# Fitting a nanobody to an anti-sigma factor

A tryptophan sits among nonpolar and acidic neighbors on a mostly helical face of the target, an anti-sigma regulatory factor (Ser/Thr protein kinase) from Nonomuraea. The binder is a nanobody. All structures and outcomes here are computed: a prediction model, not an experiment, judges each candidate.

Target sequence: MKTLRFRLPDLPQVRQFVEEGARGAGMPEEAIADFVIAVNEVATNAVTHGTTDGQVRLWPDGDEIVVEVHDNGIWKPGPMPGSVGGMGLWVARMLALDLSLRVGDHGSTVVMRFQGKG

Starting nanobody: EVQLLESGGGLVQAGDSLRLSCAASGRTSSLLVMGWFRQAPGKEREFVAAITWSGRATYYADSVKGRFTISRDNAKNTVYLQMNSLKPEDTAIYYCAANDEFYGISSWTAEDVDYWGQGTQVTVSS

Predicted complex (target, then binder):
Amino acid sequence: MKTLRFRLPDLPQVRQFVEEGARGAGMPEEAIADFVIAVNEVATNAVTHGTTDGQVRLWPDGDEIVVEVHDNGIWKPGPMPGSVGGMGLWVARMLALDLSLRVGDHGSTVVMRFQGKG
Amino acid sequence: EVQLLESGGGLVQAGDSLRLSCAASGRTSSLLVMGWFRQAPGKEREFVAAITWSGRATYYADSVKGRFTISRDNAKNTVYLQMNSLKPEDTAIYYCAANDEFYGISSWTAEDVDYWGQGTQVTVSS
């Protein structure tokens, strides 16, 4: 499975979904914990800041794993550093190889890359 | 199970530095996050700093950012809190904390903690 739609109570299922996807794509067990933490931060942000719906997609790209988290909020603020609820992206930025954010008329999308097969 | 053993607390003067240590033992391979909370007299336990078990990500409370540094040594079972420029407001019991079931490092609260240390007193006199 490559795509999962979710709401706030579904965060445990999001974590299981990306854990299984990372394992299936060959990510080493020692890296999976950081991967799941990063996705949890971004997914929580997607469903707690002005929107109730999120979507997560996961696929391999060469030796990397790409994960994309989309929310349907249209004017929702982007990531904000600094506070305890600092919108989750600070931790994800430190864990991912790359993190990009796109904000558009139909919501926002965070795309992250992680080392997959070692 | 996981056991946490803190050390390094004490009495210092304002402006001084102090380093706390927390050694984790037991089944540490499942840990996700370690960190520190503190409790001043008459107040609730509040978050201070966290580090992922891998050591690659850290997060700090606004009140300590820039003054405190959380780090992990190469042994991977010990976490340090370097506390610089200490203020009387930093006086508290400092507790080491760890999780193996909670993933929200930037939203970590005392209710989410899986394992606590015994606490070590830090007193900063003016």
């Amino acid at each position: 499975m490559k795509t999962l739609r979710f709401r706030l109570p579904d965060l445990p299922q999001v974590r299981q979904f990306v854990e299984e996807g990372a394992r299936g794509a060959g990510m080493p067990e020692e890296a999976i914990a950081d991967f799941v933490i990063a996705v949890n931060e971004v997914a929580t942000n997607a469903v707690t800041h002005g929107t109730t719906d999120g979507q997560v997609r996961l696929w391999p790209d060469g030796d990397e794993i790409v994960v994309e988290v989309h929310d349907n909020g249209i004017w929702k603020p982007g990531p904000m550093p600094g506070s305890v609820g600092g919108m989750g992206l600070w931790v994800a930025r430190m864990l991912a190889l790359d993190l990009s954010l796109r904000v558009g008329d139909h919501g926002s999308t965070v795309v992250m890359r992680f080392q997959g097969k070692g | 199970e996981v056991q946490l053993l803190e050390s390094g607390g004490g009495l210092v003067q304002a402006g001084d530095s102090l380093r706390l240590s927390c050694a984790a033992s037991g089944r540490t391979s499942s840990l996700l996050v370690m960190g520190w909370f503190r409790q001043a007299p008459g107040k609730e336990r509040e978050f201070v700093a966290a580090i992922t078990w891998s050591g690659r990500a850290t997060y700090y409370a606004d009140s300590v950012k820039g003054r405190f540094t959380i780090s992990r040594d190469n042994a991977k079972n010990t976490v340090y809190l370097q506390m610089n420029s200490l203020k009387p407001e930093d006086t508290a019991i400092y507790y080491c904390a760890a999780n193996d079931e909670f993933y929200g490092i930037s939203s970590w609260t005392a209710e989410d903690v899986d394992y606590w240390g015994q606490g070590t007193q830090v007193t900063v006199s003016s």

Numbering is sequential along each chain, with no antibody scheme. At the start, the binder's CDR2 loop meets target D34 through a hydrogen bond from S54 and a salt bridge from R56. Binder A57 and Y59 cover target W90, V91, M94 and L95, while binder T58 has a backbone hydrogen bond with that tryptophan. In CDR3, Y103 lies against target R15, V36, I37 and N40, and binder I105 and S106 hydrogen-bond to target E41.

Each candidate is made from the best design so far and compared with it. Only improvements carry forward.

## 1. S107G

What happens when S107G removes a side chain from CDR3?

Predicted affinity is far lower. The serine has no stable contact with the target, yet without it the model cannot place the binder reliably. Contacts do not explain this, though glycine may loosen the loop.

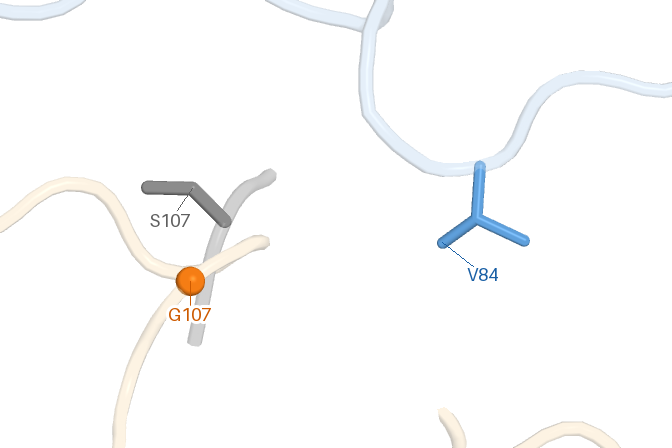
S107G near target V84, with the old side chain in gray, the new in orange and the target in blue. These views use one predicted model apiece and draw its polar contacts as dashes; a bond that most other predictions lack is treated as absent in the text.

## 2. I105V

How does shortening a CDR3 side chain with I105V affect the design?

This candidate is a much poorer predicted binder. Isoleucine rests against target E41 and V91, with a backbone hydrogen bond to E41, while valine yields no dependable pose. The extra carbon may matter in the loop as it stands.

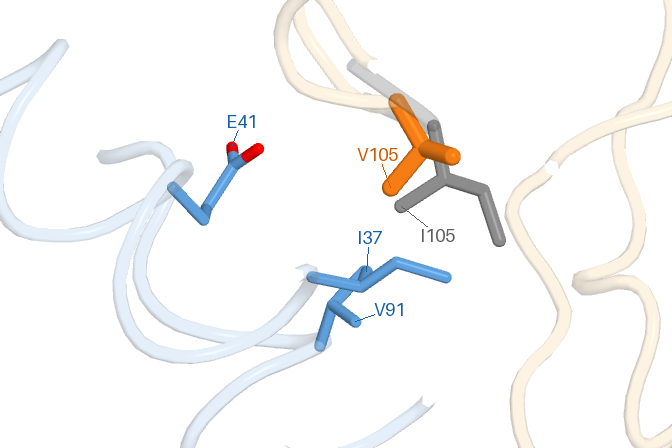
I105V beside target I37, E41 and V91.

## 3. G104A

What does adding a methyl group to CDR3 with G104A do?

The candidate is predicted to bind better, and G104A is kept. Glycine only grazes target N40 and E41, whereas alanine settles against target T44. That contact, or a stiffer loop, seems to outweigh binder I105 losing its packing against target E41.

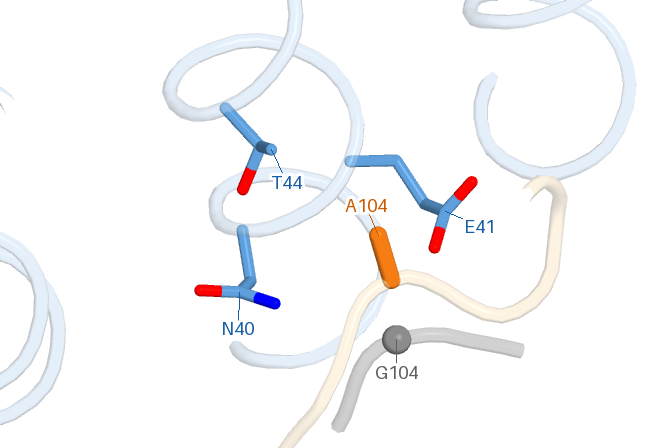
G104A with target N40, E41 and T44.

## 4. Y103V + A104I

How does CDR3 fare with the branched side chains of Y103V + A104I?

Predicted affinity is higher, so both replacements carry forward. In the design carrying A104, binder Y103 only skims target N40 and E41, and valine in its place gains a backbone hydrogen bond to N40. Binder I104 extends alanine's packing from target T44 to N40 as well. A closer fit along this helix plausibly helps, but neither replacement can be credited alone.

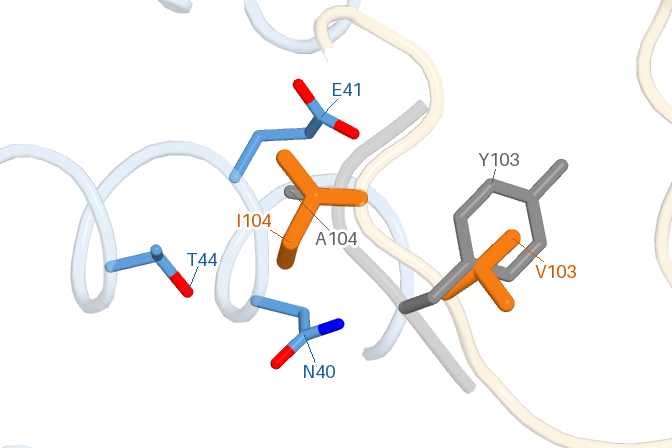
Y103V + A104I with target N40, E41 and T44.

## 5. I104L + I105Y

What follows when I104L + I105Y replaces the adjacent isoleucines of CDR3?

By the model, the nanobody is far less likely to bind. Binder I104 lies against target N40 and T44, while binder I105 touches target V91 and has a backbone bond to E41. The candidate has no reliable pose. Tyrosine may be too bulky here, although leucine's different branching could also contribute.

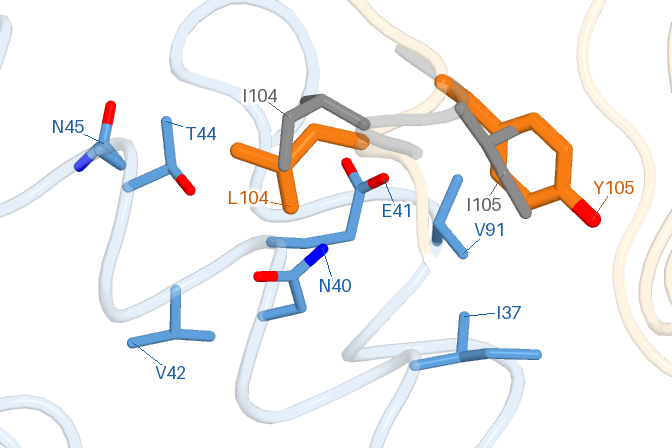
I104L + I105Y laid onto the earlier pose, near target N40, E41, T44 and V91.

## 6. L32P

What is the effect of putting proline into CDR1 with L32P?

The result is a far poorer predicted binder. Leucine only brushes target A33 and I37, so lost contact hardly explains why the binder's placement becomes uncertain. Proline restricts the backbone and removes an amide hydrogen, which may distort the loop.

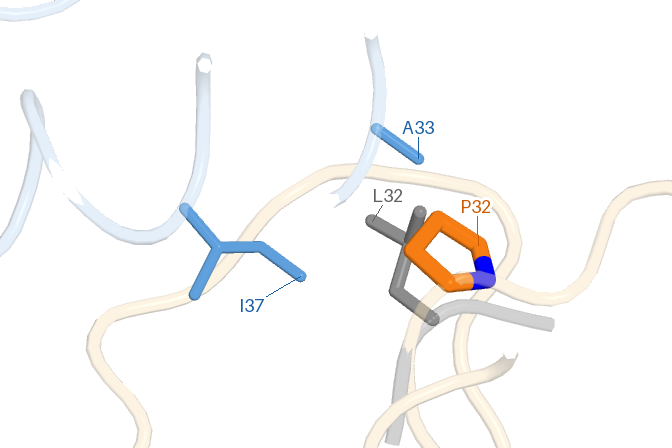
L32P beside target A33 and I37.

## 7. R56S + S106R

How does the design respond when R56S + S106R moves an arginine from CDR2 to CDR3?

It is predicted to bind much worse. Binder R56 forms the salt bridge with target D34, and binder S106 bonds to target E41 through both backbone and side chain. No trustworthy pose remains. Losing the charge at 56, crowding the space at 106, or both could be responsible.

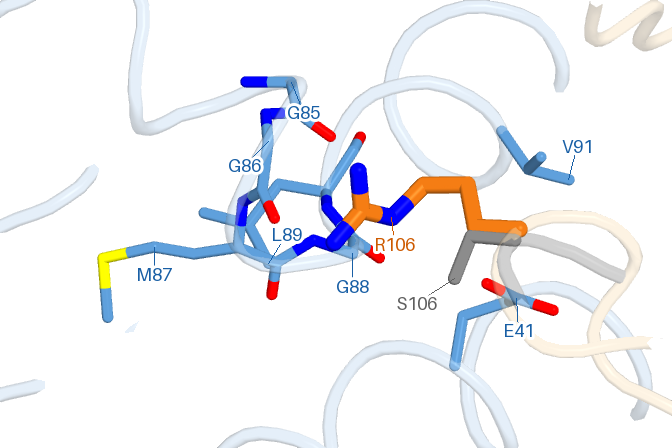
S106R laid onto the earlier pose, near target E41, G88 and V91.

## 8. T58A + I105N

What comes of T58A + I105N, which trims CDR2 and makes CDR3 more polar?

Predicted affinity is much lower. Binder T58 and I105 have backbone hydrogen bonds to target W90 and E41 respectively, and the isoleucine also leans on target V91. The model cannot settle the new complex. Asparagine is probably a poor partner for that nonpolar valine, but its effect is not isolated.

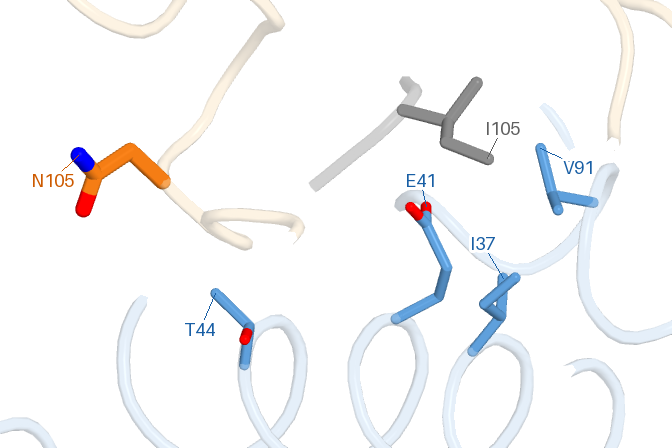
I105N laid onto the earlier pose, near target I37, E41, T44 and V91.

## 9. F102Y

What does a hydroxyl on a CDR3 ring, added by F102Y, change?

It makes a better predicted binder, which becomes the best design so far. Both rings lie against target R15, V36 and I37, the patch that binder Y103 occupies in the starting design. The unchanged contacts do not explain the gain, though a polar tip may suit the neighborhood of an arginine.

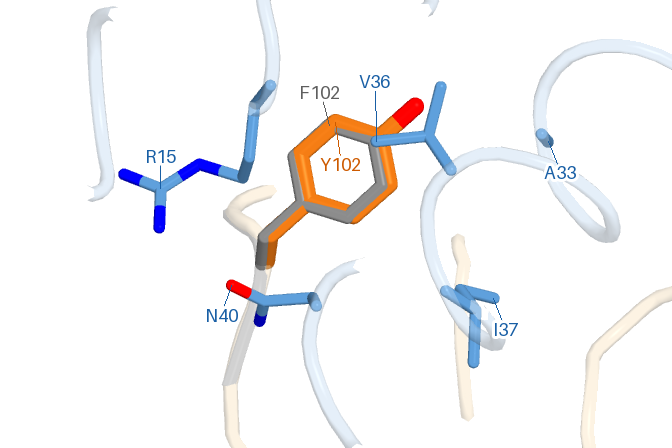
F102Y with target R15, V36 and I37.

## 10. T52W + Y102I

How does T52W + Y102I fare, adding an aromatic side chain to CDR2 and taking one from CDR3?

This candidate is far less likely to bind, by the model. Binder T52 lightly touches target D34, I37 and L95, while binder Y102 covers target R15, V36 and I37. With no credible pose afterward, crowding by tryptophan and loss of the tyrosine ring both remain possible causes.

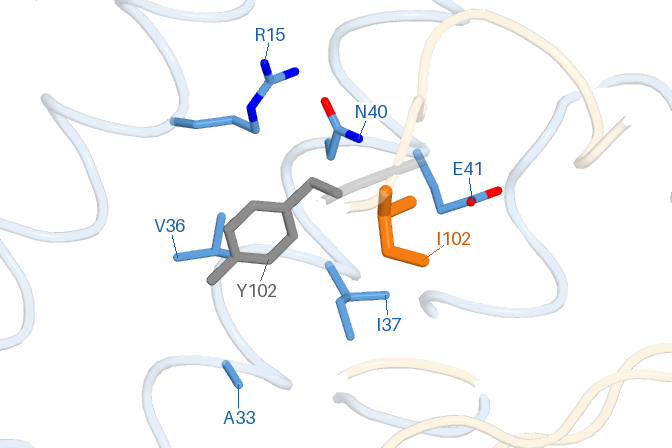
Y102I laid onto the earlier pose, near target R15, V36 and I37.

## 11. R56D

What happens when R56D reverses a charge in CDR2?

The nanobody is predicted to bind far worse. Arginine pairs with target D34, whereas aspartate would bring like charges together. Lost attraction, perhaps with added repulsion, probably explains why no convincing complex emerges.

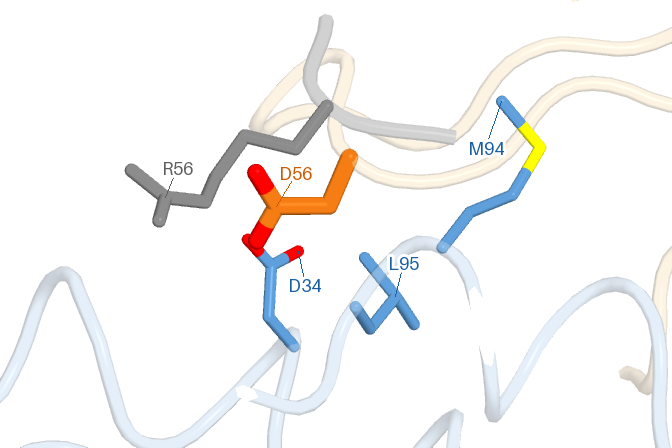
R56D laid onto the earlier pose, near target D34, M94 and L95.

## 12. R56M

What about R56M, which puts a long, neutral side chain at the same position?

Predicted affinity is again far lower. Methionine cannot form the salt bridge and makes only glancing contact with target D34, M94 and L95. The binder shifts: its Y59 leaves target V91, and its I105 and S106 lose their backbone bonds to target E41. Together with R56D, this suggests that the positive charge helps position the whole interface.

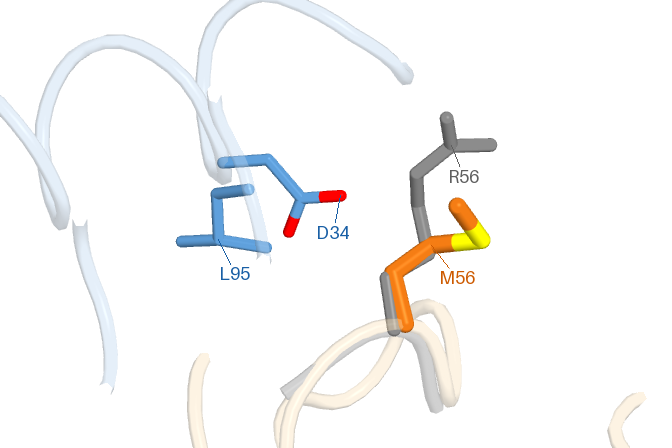
R56M beside target D34 and L95.

## 13. L32F + T52F

What do phenylalanines in CDR1 and CDR2, from L32F + T52F, do?

They give a much poorer predicted binder. Both original residues just reach target I37, with the leucine also near target A33 and the threonine near target D34 and L95. The candidate's placement is uncertain. Light contact need not mean spare room, and either ring may be too large.

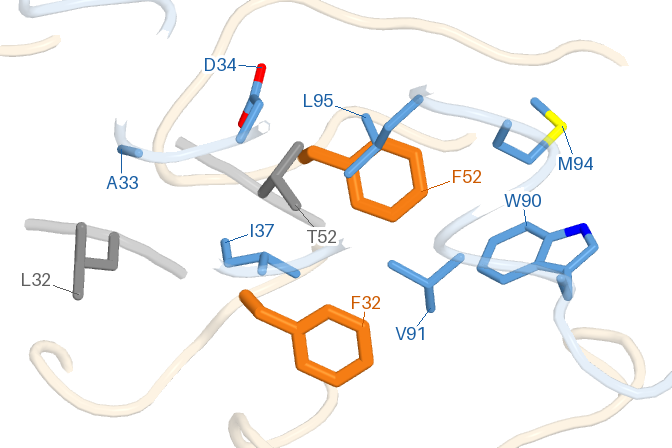
L32F + T52F with target A33, D34, I37 and L95.

## 14. S54K

How does another positive charge in CDR2, from S54K, affect the design?

Binding is far less likely, by the model. Serine hydrogen-bonds to target D34. Lysine could in principle pair with that acid, but no reliable pose results, perhaps because it overshoots a distance suited to a short side chain.

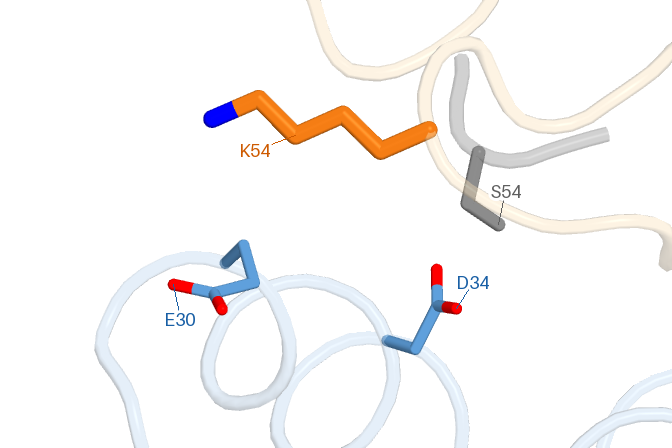
S54K laid onto the earlier pose, near target E30 and D34.

## 15. S106N

What follows when S106N trades a hydroxyl for an amide in CDR3?

The candidate is predicted to bind much worse. Serine holds target E41 through backbone and side-chain hydrogen bonds. Asparagine can also donate such bonds, yet the model fails to place this binder firmly, suggesting that size and geometry matter here.

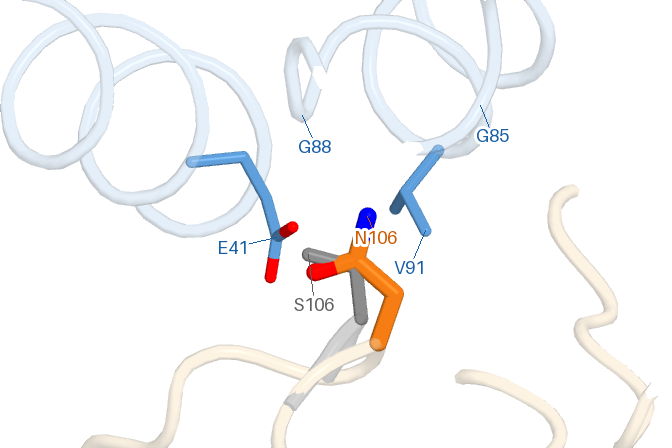
S106N laid onto the earlier pose, near target E41, G85, G88 and V91.

## 16. I104N + I105V

How does CDR3 fare with I104N + I105V, one replacement polar and the other shorter?

Predicted affinity is higher, and both are kept. Binder N104 gives up isoleucine's packing against target N40 but stays against T44 and adds a hydrogen bond to it. Binder V105 retains the backbone bond to target E41 and the contact with V91.

I105V alone is strongly unfavorable in candidate 2, so its effect appears to depend on its neighbors, which now differ at 102 to 104. The new hydrogen bond is a plausible source of the gain, but it is not isolated.

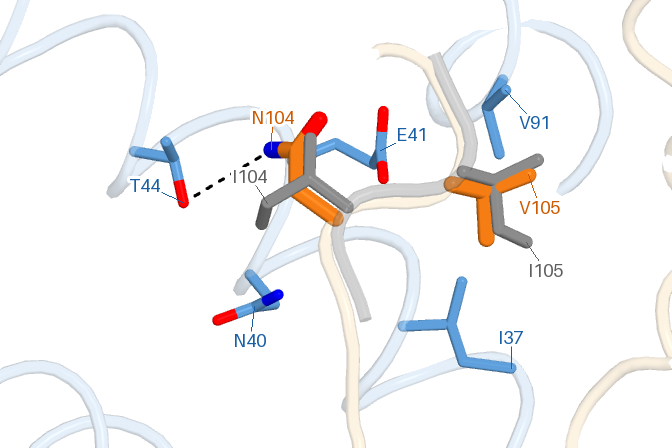
I104N + I105V with target N40, E41, T44 and V91.

## 17. Y102I + N104G

What is the effect of shrinking two CDR3 residues with Y102I + N104G?

This is a poorer predicted binder, and neither replacement is kept. Isoleucine still covers target R15, V36 and I37 and adds N40, while binder S106 gains a hydrogen bond to the backbone of target G88. Glycine, however, loses target T44 and only grazes N40 and E41. That loss may outweigh the gains, consistent with candidate 3, though removing the ring could also count.

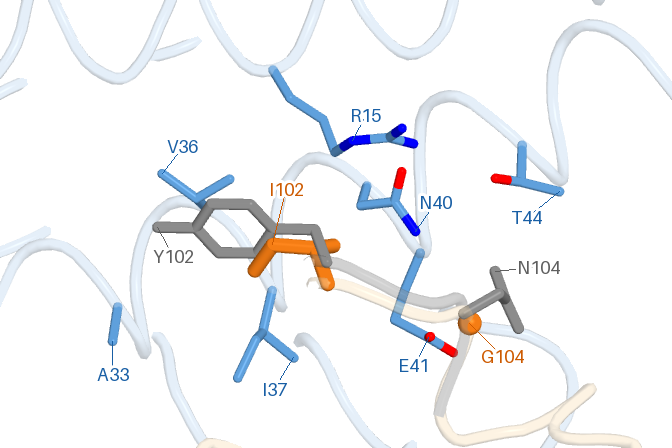
Y102I + N104G with target R15, V36, I37, N40 and T44.

## The resulting design

Candidate 16 is the best overall. It carries F102Y + Y103V + G104N + I105V, all in CDR3, and is predicted to bind far better than the starting nanobody, with a confidently modelled interface.

Final sequence: EVQLLESGGGLVQAGDSLRLSCAASGRTSSLLVMGWFRQAPGKEREFVAAITWSGRATYYADSVKGRFTISRDNAKNTVYLQMNSLKPEDTAIYYCAANDEYVNVSSWTAEDVDYWGQGTQVTVSS

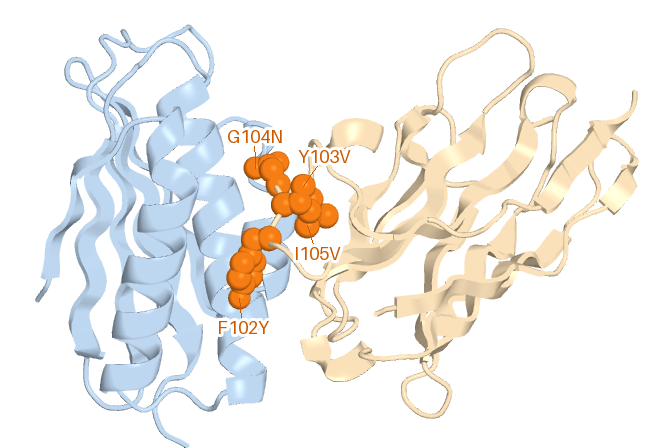
The final complex, with the target in pale blue, the binder in pale orange and side chains that differ from the start as orange spheres.

## What this target wants from a binder

The predictions favor well-fitted partners for the target's acidic residues. Target D34 takes a small hydroxyl at binder position 54 and a positive arginine at 56. Target E41 takes backbone hydrogen bonds from binder positions 105 and 106, plus a serine side chain at 106.

Around these, they favor nonpolar packing: binder T52 against target I37, binder A57 against target M94 and L95, and binder Y59 against target W90 and V91. In CDR3 they favor tyrosine at 102 over target R15, V36 and I37, a side chain at 104 that reaches target T44, and a branched nonpolar residue at 105 against target V91, sized to suit the surrounding loop.

They disfavor removing the charge at binder position 56, enlarging the serines at 54 and 106, proline at 32, and glycine at 104 or 107. Large rings at 32, 52 or 105 and asparagine at 105 also look best avoided, although that evidence comes only from paired replacements.